# Shaping a nanobody against a Vibrio fructose phosphotransferase

Our target is protein-N(pi)-phosphohistidine--D-fructose phosphotransferase from Vibrio, possibly just one domain of it. The site is largely helical, mixing leucines with polar and charged side chains.

Here is the target: MNIVAVTSCISGVAYTYMAAELLEQHCQQRNINVVIETQGAFGSGFTLHDEDIRNADVAVLIADGDIKGFQRFDNCRQIKTDITHFLRNQLPLLKALDEIKGMPANTVKTV

And here is our starting nanobody: QVQLVESGGGLVQAGGSLRLSCAASGFTFSSSFNYWYRQAPGKEREWVAAIFHDGGLKEYADSVKGRFTISRDNAKNTVYLQMNSLKPEDTAVYYCYVVPGGDYWGQGTQVTVSA

Co-folded model of the target and the binder:
């Protein structure tokens, strides 16, 4: 399974990086490939490549506000949540990942 | 291999206190995310508290804020949950959970709060 993800927080740069780290650790333990773009108030460092998005089975969007370039994921299965909810409890997102594998393309789940 | 052992549960009267411990072996807490969850009979497992990395950030479910305190002792590889002003609705099996560490759950410790 290949995942692309965006973490974005308007008011908390540290929370954005914590969410990215936490998602990476869960994916690594499950042998899931993940590529993460972090977005912040002062821009982003790494931007997902078009190839990463094309190869992704699911786009995981962990944000407290608008995501720059959200349209890139219009043809992906999507799981959406916010930074604080994800930092507190990852189990709903992990369950959604298992459930969404068998669903139609462009399915959107919010956890 | 990672092992988590919860302890400190028991029977207590409402208004009382308990301190839960979660001892880890086969893993080091210094860069981990540590969580307490609980599960009452017939209910879904629910998040209770979290402590991040070196203990700089702590988060609590609304139902336990002001009553429960999570802490960590990295030298002992142990996470604690101090539970004060206990209520009958706190009755559950309490589990610790660690990231990284995969899907490793402890065996749980029963907390029973009598009216």

Numbering runs sequentially along each chain, with no antibody scheme. Every structure and binding change you will meet is a computer prediction, not an observation.

At the outset, the binder's Phe33 and CDR3 loop rest against the target stretch from Glu21 to Arg30. Its Tyr35, Tyr37, Trp47 and Glu59 meet a second stretch, from Leu87 to Leu91. Each trial modifies the current lead, the best design so far, and is compared with it. All mutations are in the binder.

## The three CDR loops

Trial 1 makes S31R, Y97W, V99S and D103S, and predicted affinity drops sharply. In the lead, Val99 lies against the target's Leu22 and His26, and Asp103 forms a salt bridge with its Arg30. Serines would supply neither that nonpolar surface nor that charge, but the variant has no reliable pose to check.

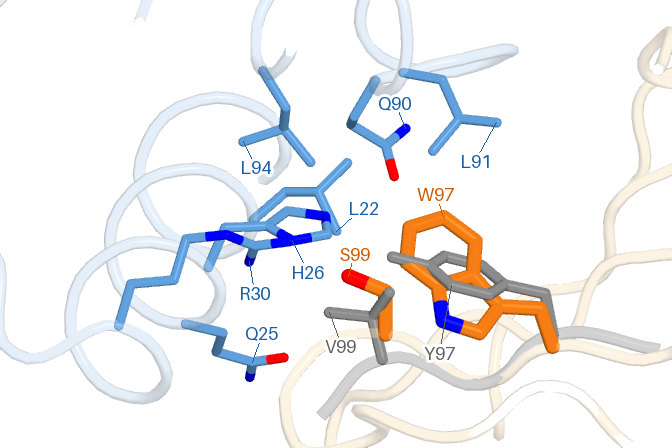
Y97W and V99S, overlaid on the lead's pose near Leu22 and His26, with old side chains gray, new ones orange and target residues blue. Only one of the repeated predictions is pictured each time, with dashes for its possible hydrogen bonds; the description keeps to bonds found in a majority of the models.

In trial 2, the F52L, L57K, G102T form is predicted to grip far less tightly. Phe52 normally touches the target's Leu87, and Leu57 its Tyr15. A charged lysine may suit that aromatic contact poorly, though with no dependable pose we cannot single it out.

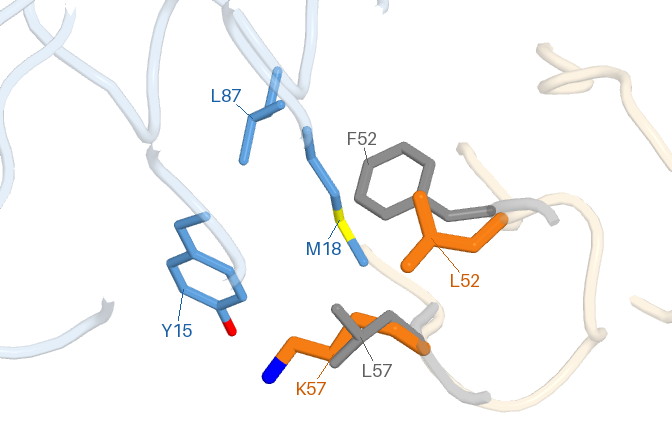
F52L and L57K, overlaid on the lead's pose near Tyr15, Met18 and Leu87.

Trial 3, with F33L, Y97L and V99W, falls far behind the lead in predicted binding. Phe33 and Val99 share the target's Leu22, so shrinking one and enlarging the other may spoil the fit. The binder's placement becomes uncertain.

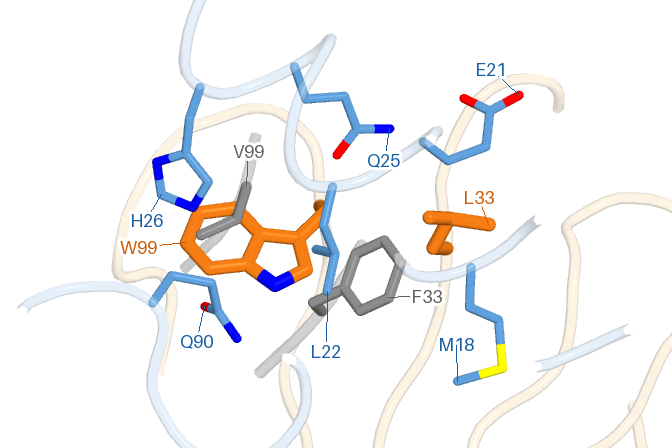
V99W and F33L near Glu21, Leu22 and His26.

Should the binder carry trial 4's F52Y, H53F, Y97Q and G101A, its affinity is expected to fall. Tyr52 gains contact with the target's Met18 and a hydrogen bond to its Leu87 backbone. But Phe53 cannot keep histidine's hydrogen bond to Glu21, and Gln97 leaves His26. The losses seem to outweigh the gains.

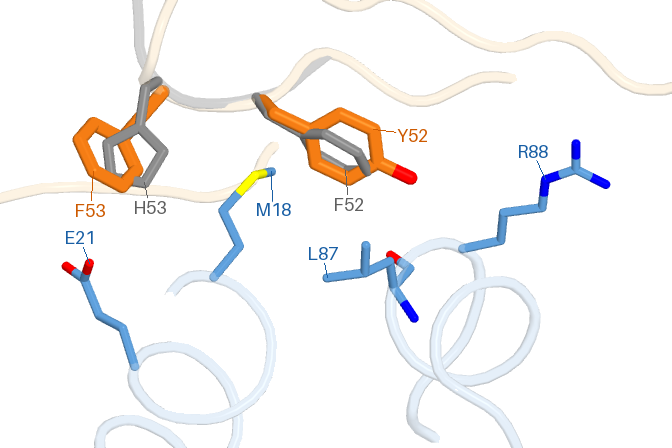
F52Y and H53F near Met18, Glu21 and Leu87.

After E59R, Y97W, V99F and G101H in trial 5, the modelled interface is much less stable, with no trustworthy pose. Glu59 had paired with the target's Arg88, which an arginine would repel. The bulkier CDR3 may also crowd the target's His26.

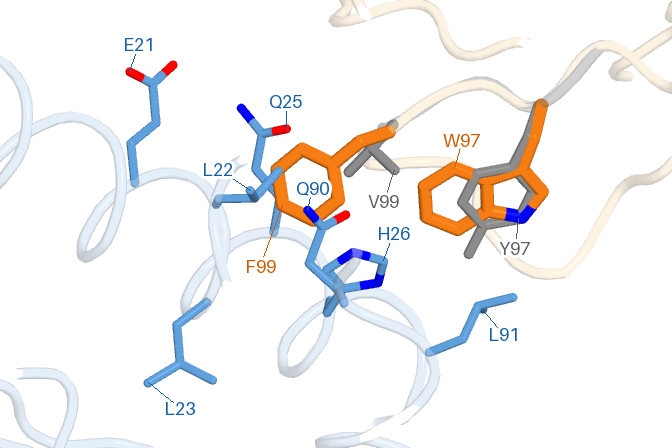
V99F and Y97W, overlaid on the lead's pose near Leu22, Gln25 and His26.

## Around the target's Gln25 and Arg88

Trial 6 makes P100Y alone, and predicted affinity improves. Proline sat against the target's Gln25, yet tyrosine only grazes it. Look instead at the neighbors: the backbone of Gly101 now hydrogen-bonds to Gln25, and that of Asp103 to Gln29. Asp103 also settles against His26 as Tyr97 draws away. Removing proline's rigid ring may let the loop lie better along the helix. This becomes the current lead.

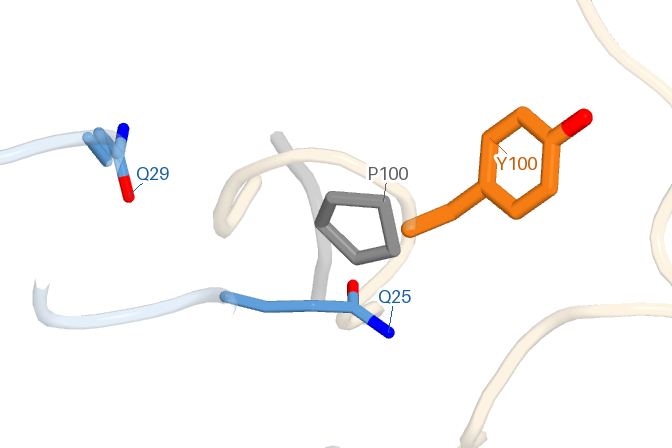
P100Y beside Gln25 and Gln29.

The N34M form, trial 7, is computed to hold the target much more weakly. Asn34 has no lasting target contact and the variant has no reliable pose, so contacts cannot explain this. Perhaps the mutation disturbs its interface neighbors, Phe33 and Tyr35.

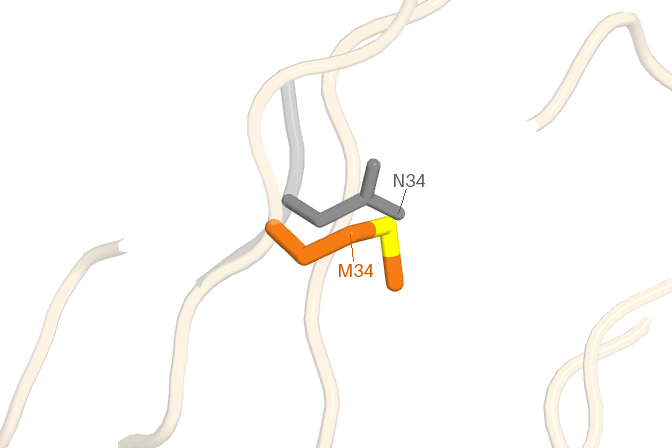
N34M, with no target residue near enough to draw.

Trial 8, E59Y, badly underperforms the lead in predicted binding. Tyrosine still lies against the target's Arg88, but the salt bridge is gone, and Val99 loses its contact with His26. With only one mutation involved, we have good reason to suspect that Arg88 needs an opposite charge.

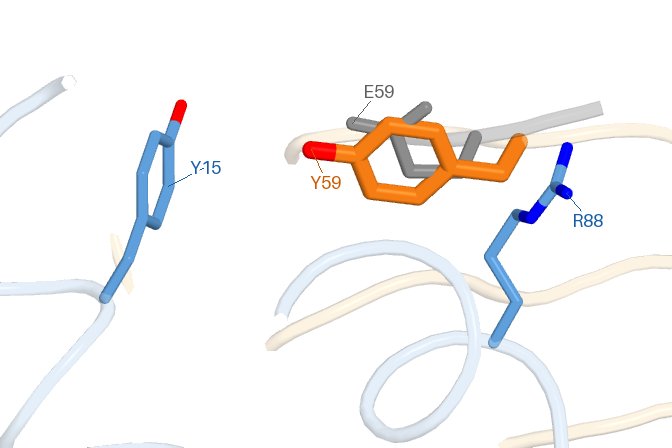
E59Y beside Tyr15 and Arg88.

## CDR2 and the contact with Arg30

Give the binder F52L, L57P and D103E, as in trial 9, and its affinity is predicted to rise. Leu52 keeps the target's Leu87 but releases Met18, while Pro57 still meets Tyr15. In the lead, Asp103 was hydrogen-bonding to Gln29 and no longer bridging to Arg30. Glutamate, one carbon longer, makes that salt bridge and keeps the backbone bond to Gln29. Gly102 adds a backbone bond to Gln25, though Phe33 loses Glu21. The extra reach is an appealing explanation, but the three mutations share the credit, and all go into the current lead.

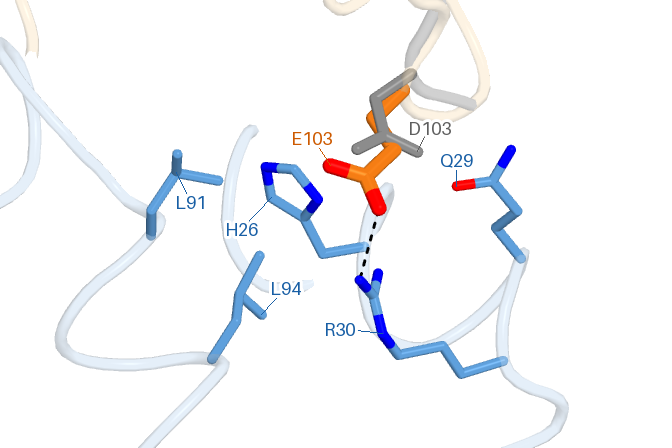
D103E near His26, Gln29 and Arg30.

With trial 10's L52I, G56D, P57L and E103S, the predicted interface is far less stable. Serine cannot maintain the salt bridge to the target's Arg30, and the CDR2 contacts with Leu87 and Tyr15 may shift too. No convincing pose emerges.

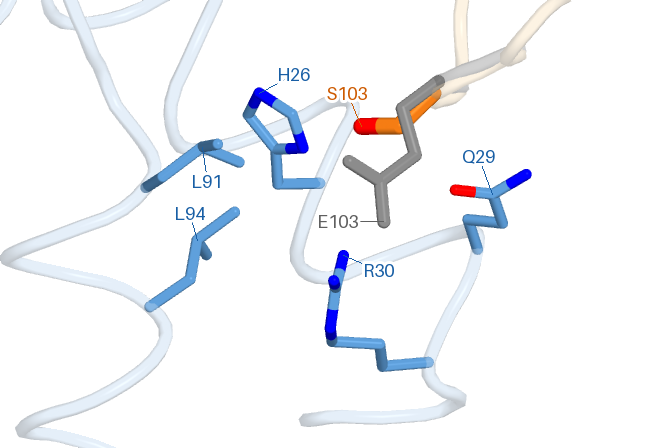
E103S, overlaid on the lead's pose near His26, Gln29 and Arg30.

## The central face and its surrounding loops

Trial 11 brings Y35H, A50H, V99I and G102A, and predicted affinity worsens greatly. Tyr35 hydrogen-bonds to both the target's Leu87 backbone and its Gln90, and the shorter histidine might reach neither. That remains a guess, since the pose is unresolved.

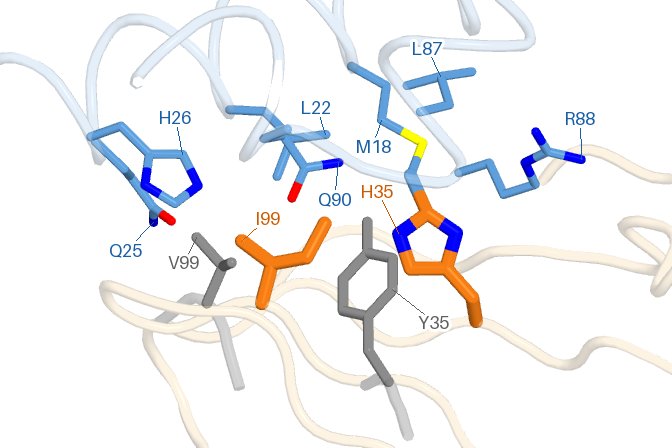
V99I and Y35H near Leu22, His26, Leu87 and Gln90.

For trial 12, the F33T, D54N, Y97R, G101D form has a far weaker predicted grip and no clear placement. Threonine would cover less of the target's Met18 and Leu22 than Phe33 does. Losing Gly101's flexibility could also upset its backbone bond to Gln25.

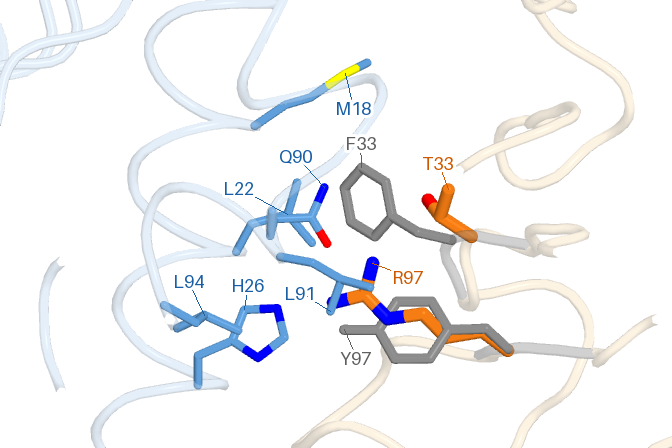
Y97R and F33T, overlaid on the lead's pose near Met18, Leu22 and His26.

Trial 13, carrying P57I, Y97N and E103Y, trails the lead widely in computed binding. Tyr97 only brushes the target by now, whereas Glu103 engages its His26, Gln29 and Arg30. The lost charge is one suspect, though we have no firm pose.

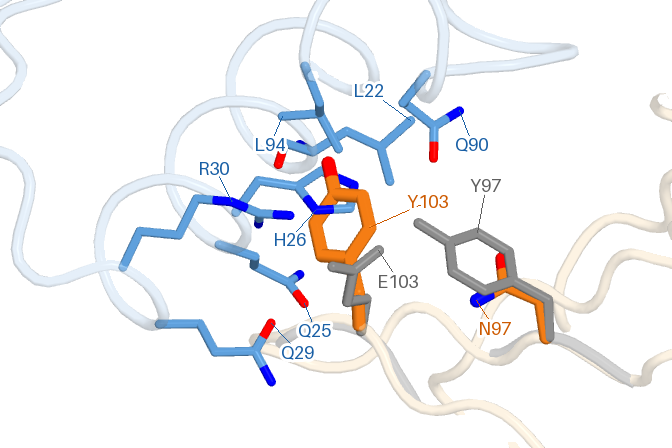
E103Y and Y97N, overlaid on the lead's pose near His26, Gln29 and Arg30.

If the binder takes Y35R, D54N, V99L and E103H in trial 14, its affinity is expected to fall steeply. The pose is doubtful, but Arg35 would put positive charge beside the target's Arg88, while His103 removes the acid facing Arg30.

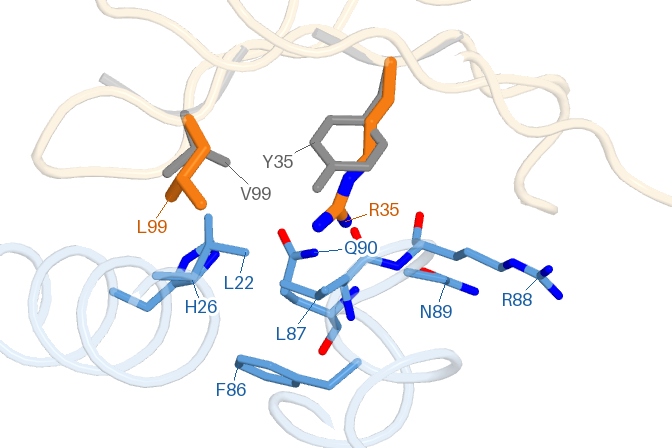
Y35R and V99L, overlaid on the lead's pose near Leu22, Leu87 and Arg88.

Following Y97H, V99P, Y100F and E103D in trial 15, the computed interface is much less stable, and the binder finds no settled position. Val99 touches the target's Leu22, Gln25 and His26, and a proline there could bend the loop away. Aspartate also shortens the reach toward Arg30.

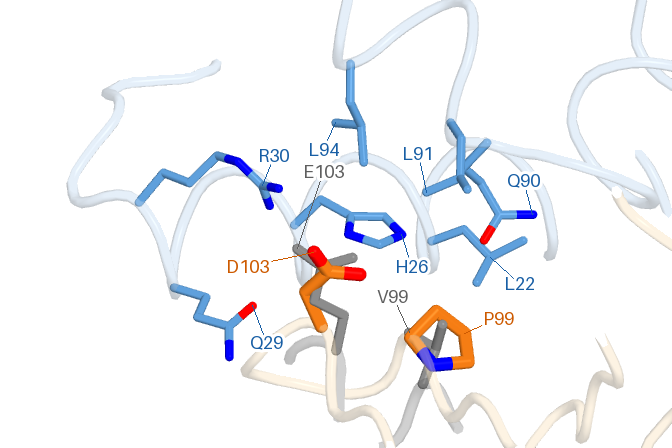
V99P and E103D, overlaid on the lead's pose near Leu22, His26 and Arg30.

Trial 16 combines T28D, F29V, S32A and D54S, and predicted affinity improves. None of these positions had a steady target contact. Afterward, Ser54 just brushes the target's Met18, and Phe33 regains Glu21. The contacts explain little, so an indirect effect on loop shape is possible. All four join the current lead.

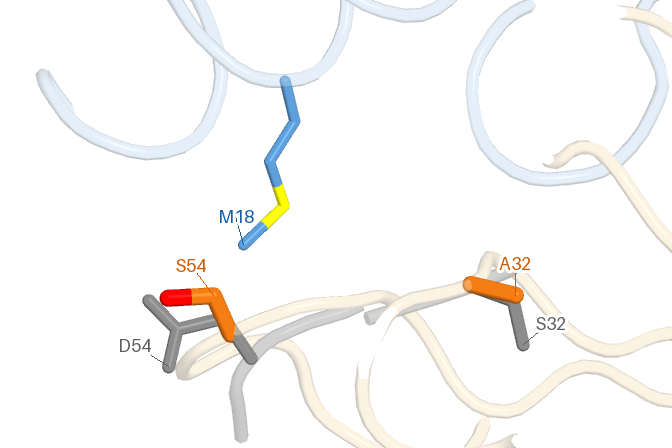
D54S and S32A near Met18.

In trial 17, the Y35L, Y97F, G102S form is predicted to bind far more loosely, with no credible pose. Leucine has no hydroxyl to continue Tyr35's bonds to the target's Leu87 backbone and Gln90, although the other mutations may contribute.

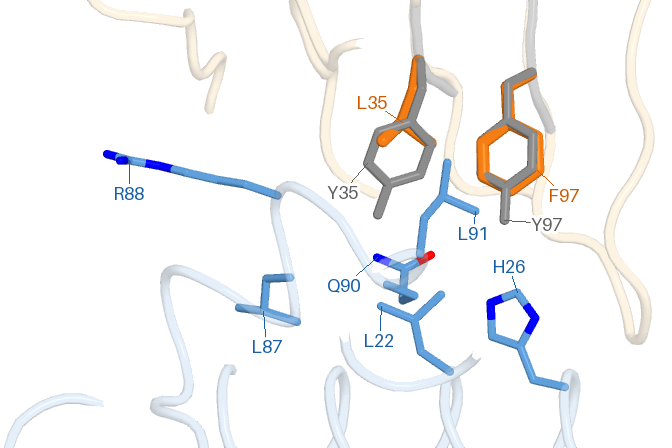
Y35L and Y97F, overlaid on the lead's pose near His26, Leu87 and Gln90.

## What this surface asks of a binder

The best design comes from trial 16 and carries T28D, F29V, S32A, F52L, D54S, L57P, P100Y and D103E. Its predicted binding is far better than the starting nanobody's, and its modelled interface is confident.

Here is its sequence: QVQLVESGGGLVQAGGSLRLSCAASGFDVSSAFNYWYRQAPGKEREWVAAILHSGGPKEYADSVKGRFTISRDNAKNTVYLQMNSLKPEDTAVYYCYVVYGGEYWGQGTQVTVSA

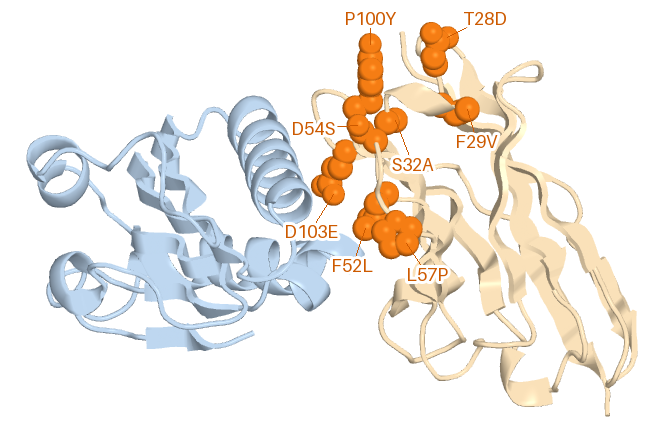
The whole final complex, with the target pale blue, the binder pale orange and side chains that differ from the start as orange spheres.

The predictions favor an acid facing each of two target arginines: Glu59 for Arg88 and Glu103 for Arg30. Only the first is tested by a single mutation. They also favor a CDR3 whose backbone can hydrogen-bond to the target's Gln25 and Gln29, with tyrosine preferred to proline at position 100.

In the center, they favor aromatic Phe33 and compact Val99 around the target's Leu22, and Tyr35 with its hydrogen bonds to Leu87 and Gln90. Every replacement at these three positions fares much worse, although always alongside other mutations. Nonpolar Leu52 and Pro57 suit the target's Leu87 and Tyr15. The framework's Tyr37, Trp47 and Trp105 cover the target from Arg88 to Leu91, but are never varied.

What the predictions discourage is removing either acid, reshaping those central side chains, and assuming that a position without contacts, such as the binder's Asn34, is free to change.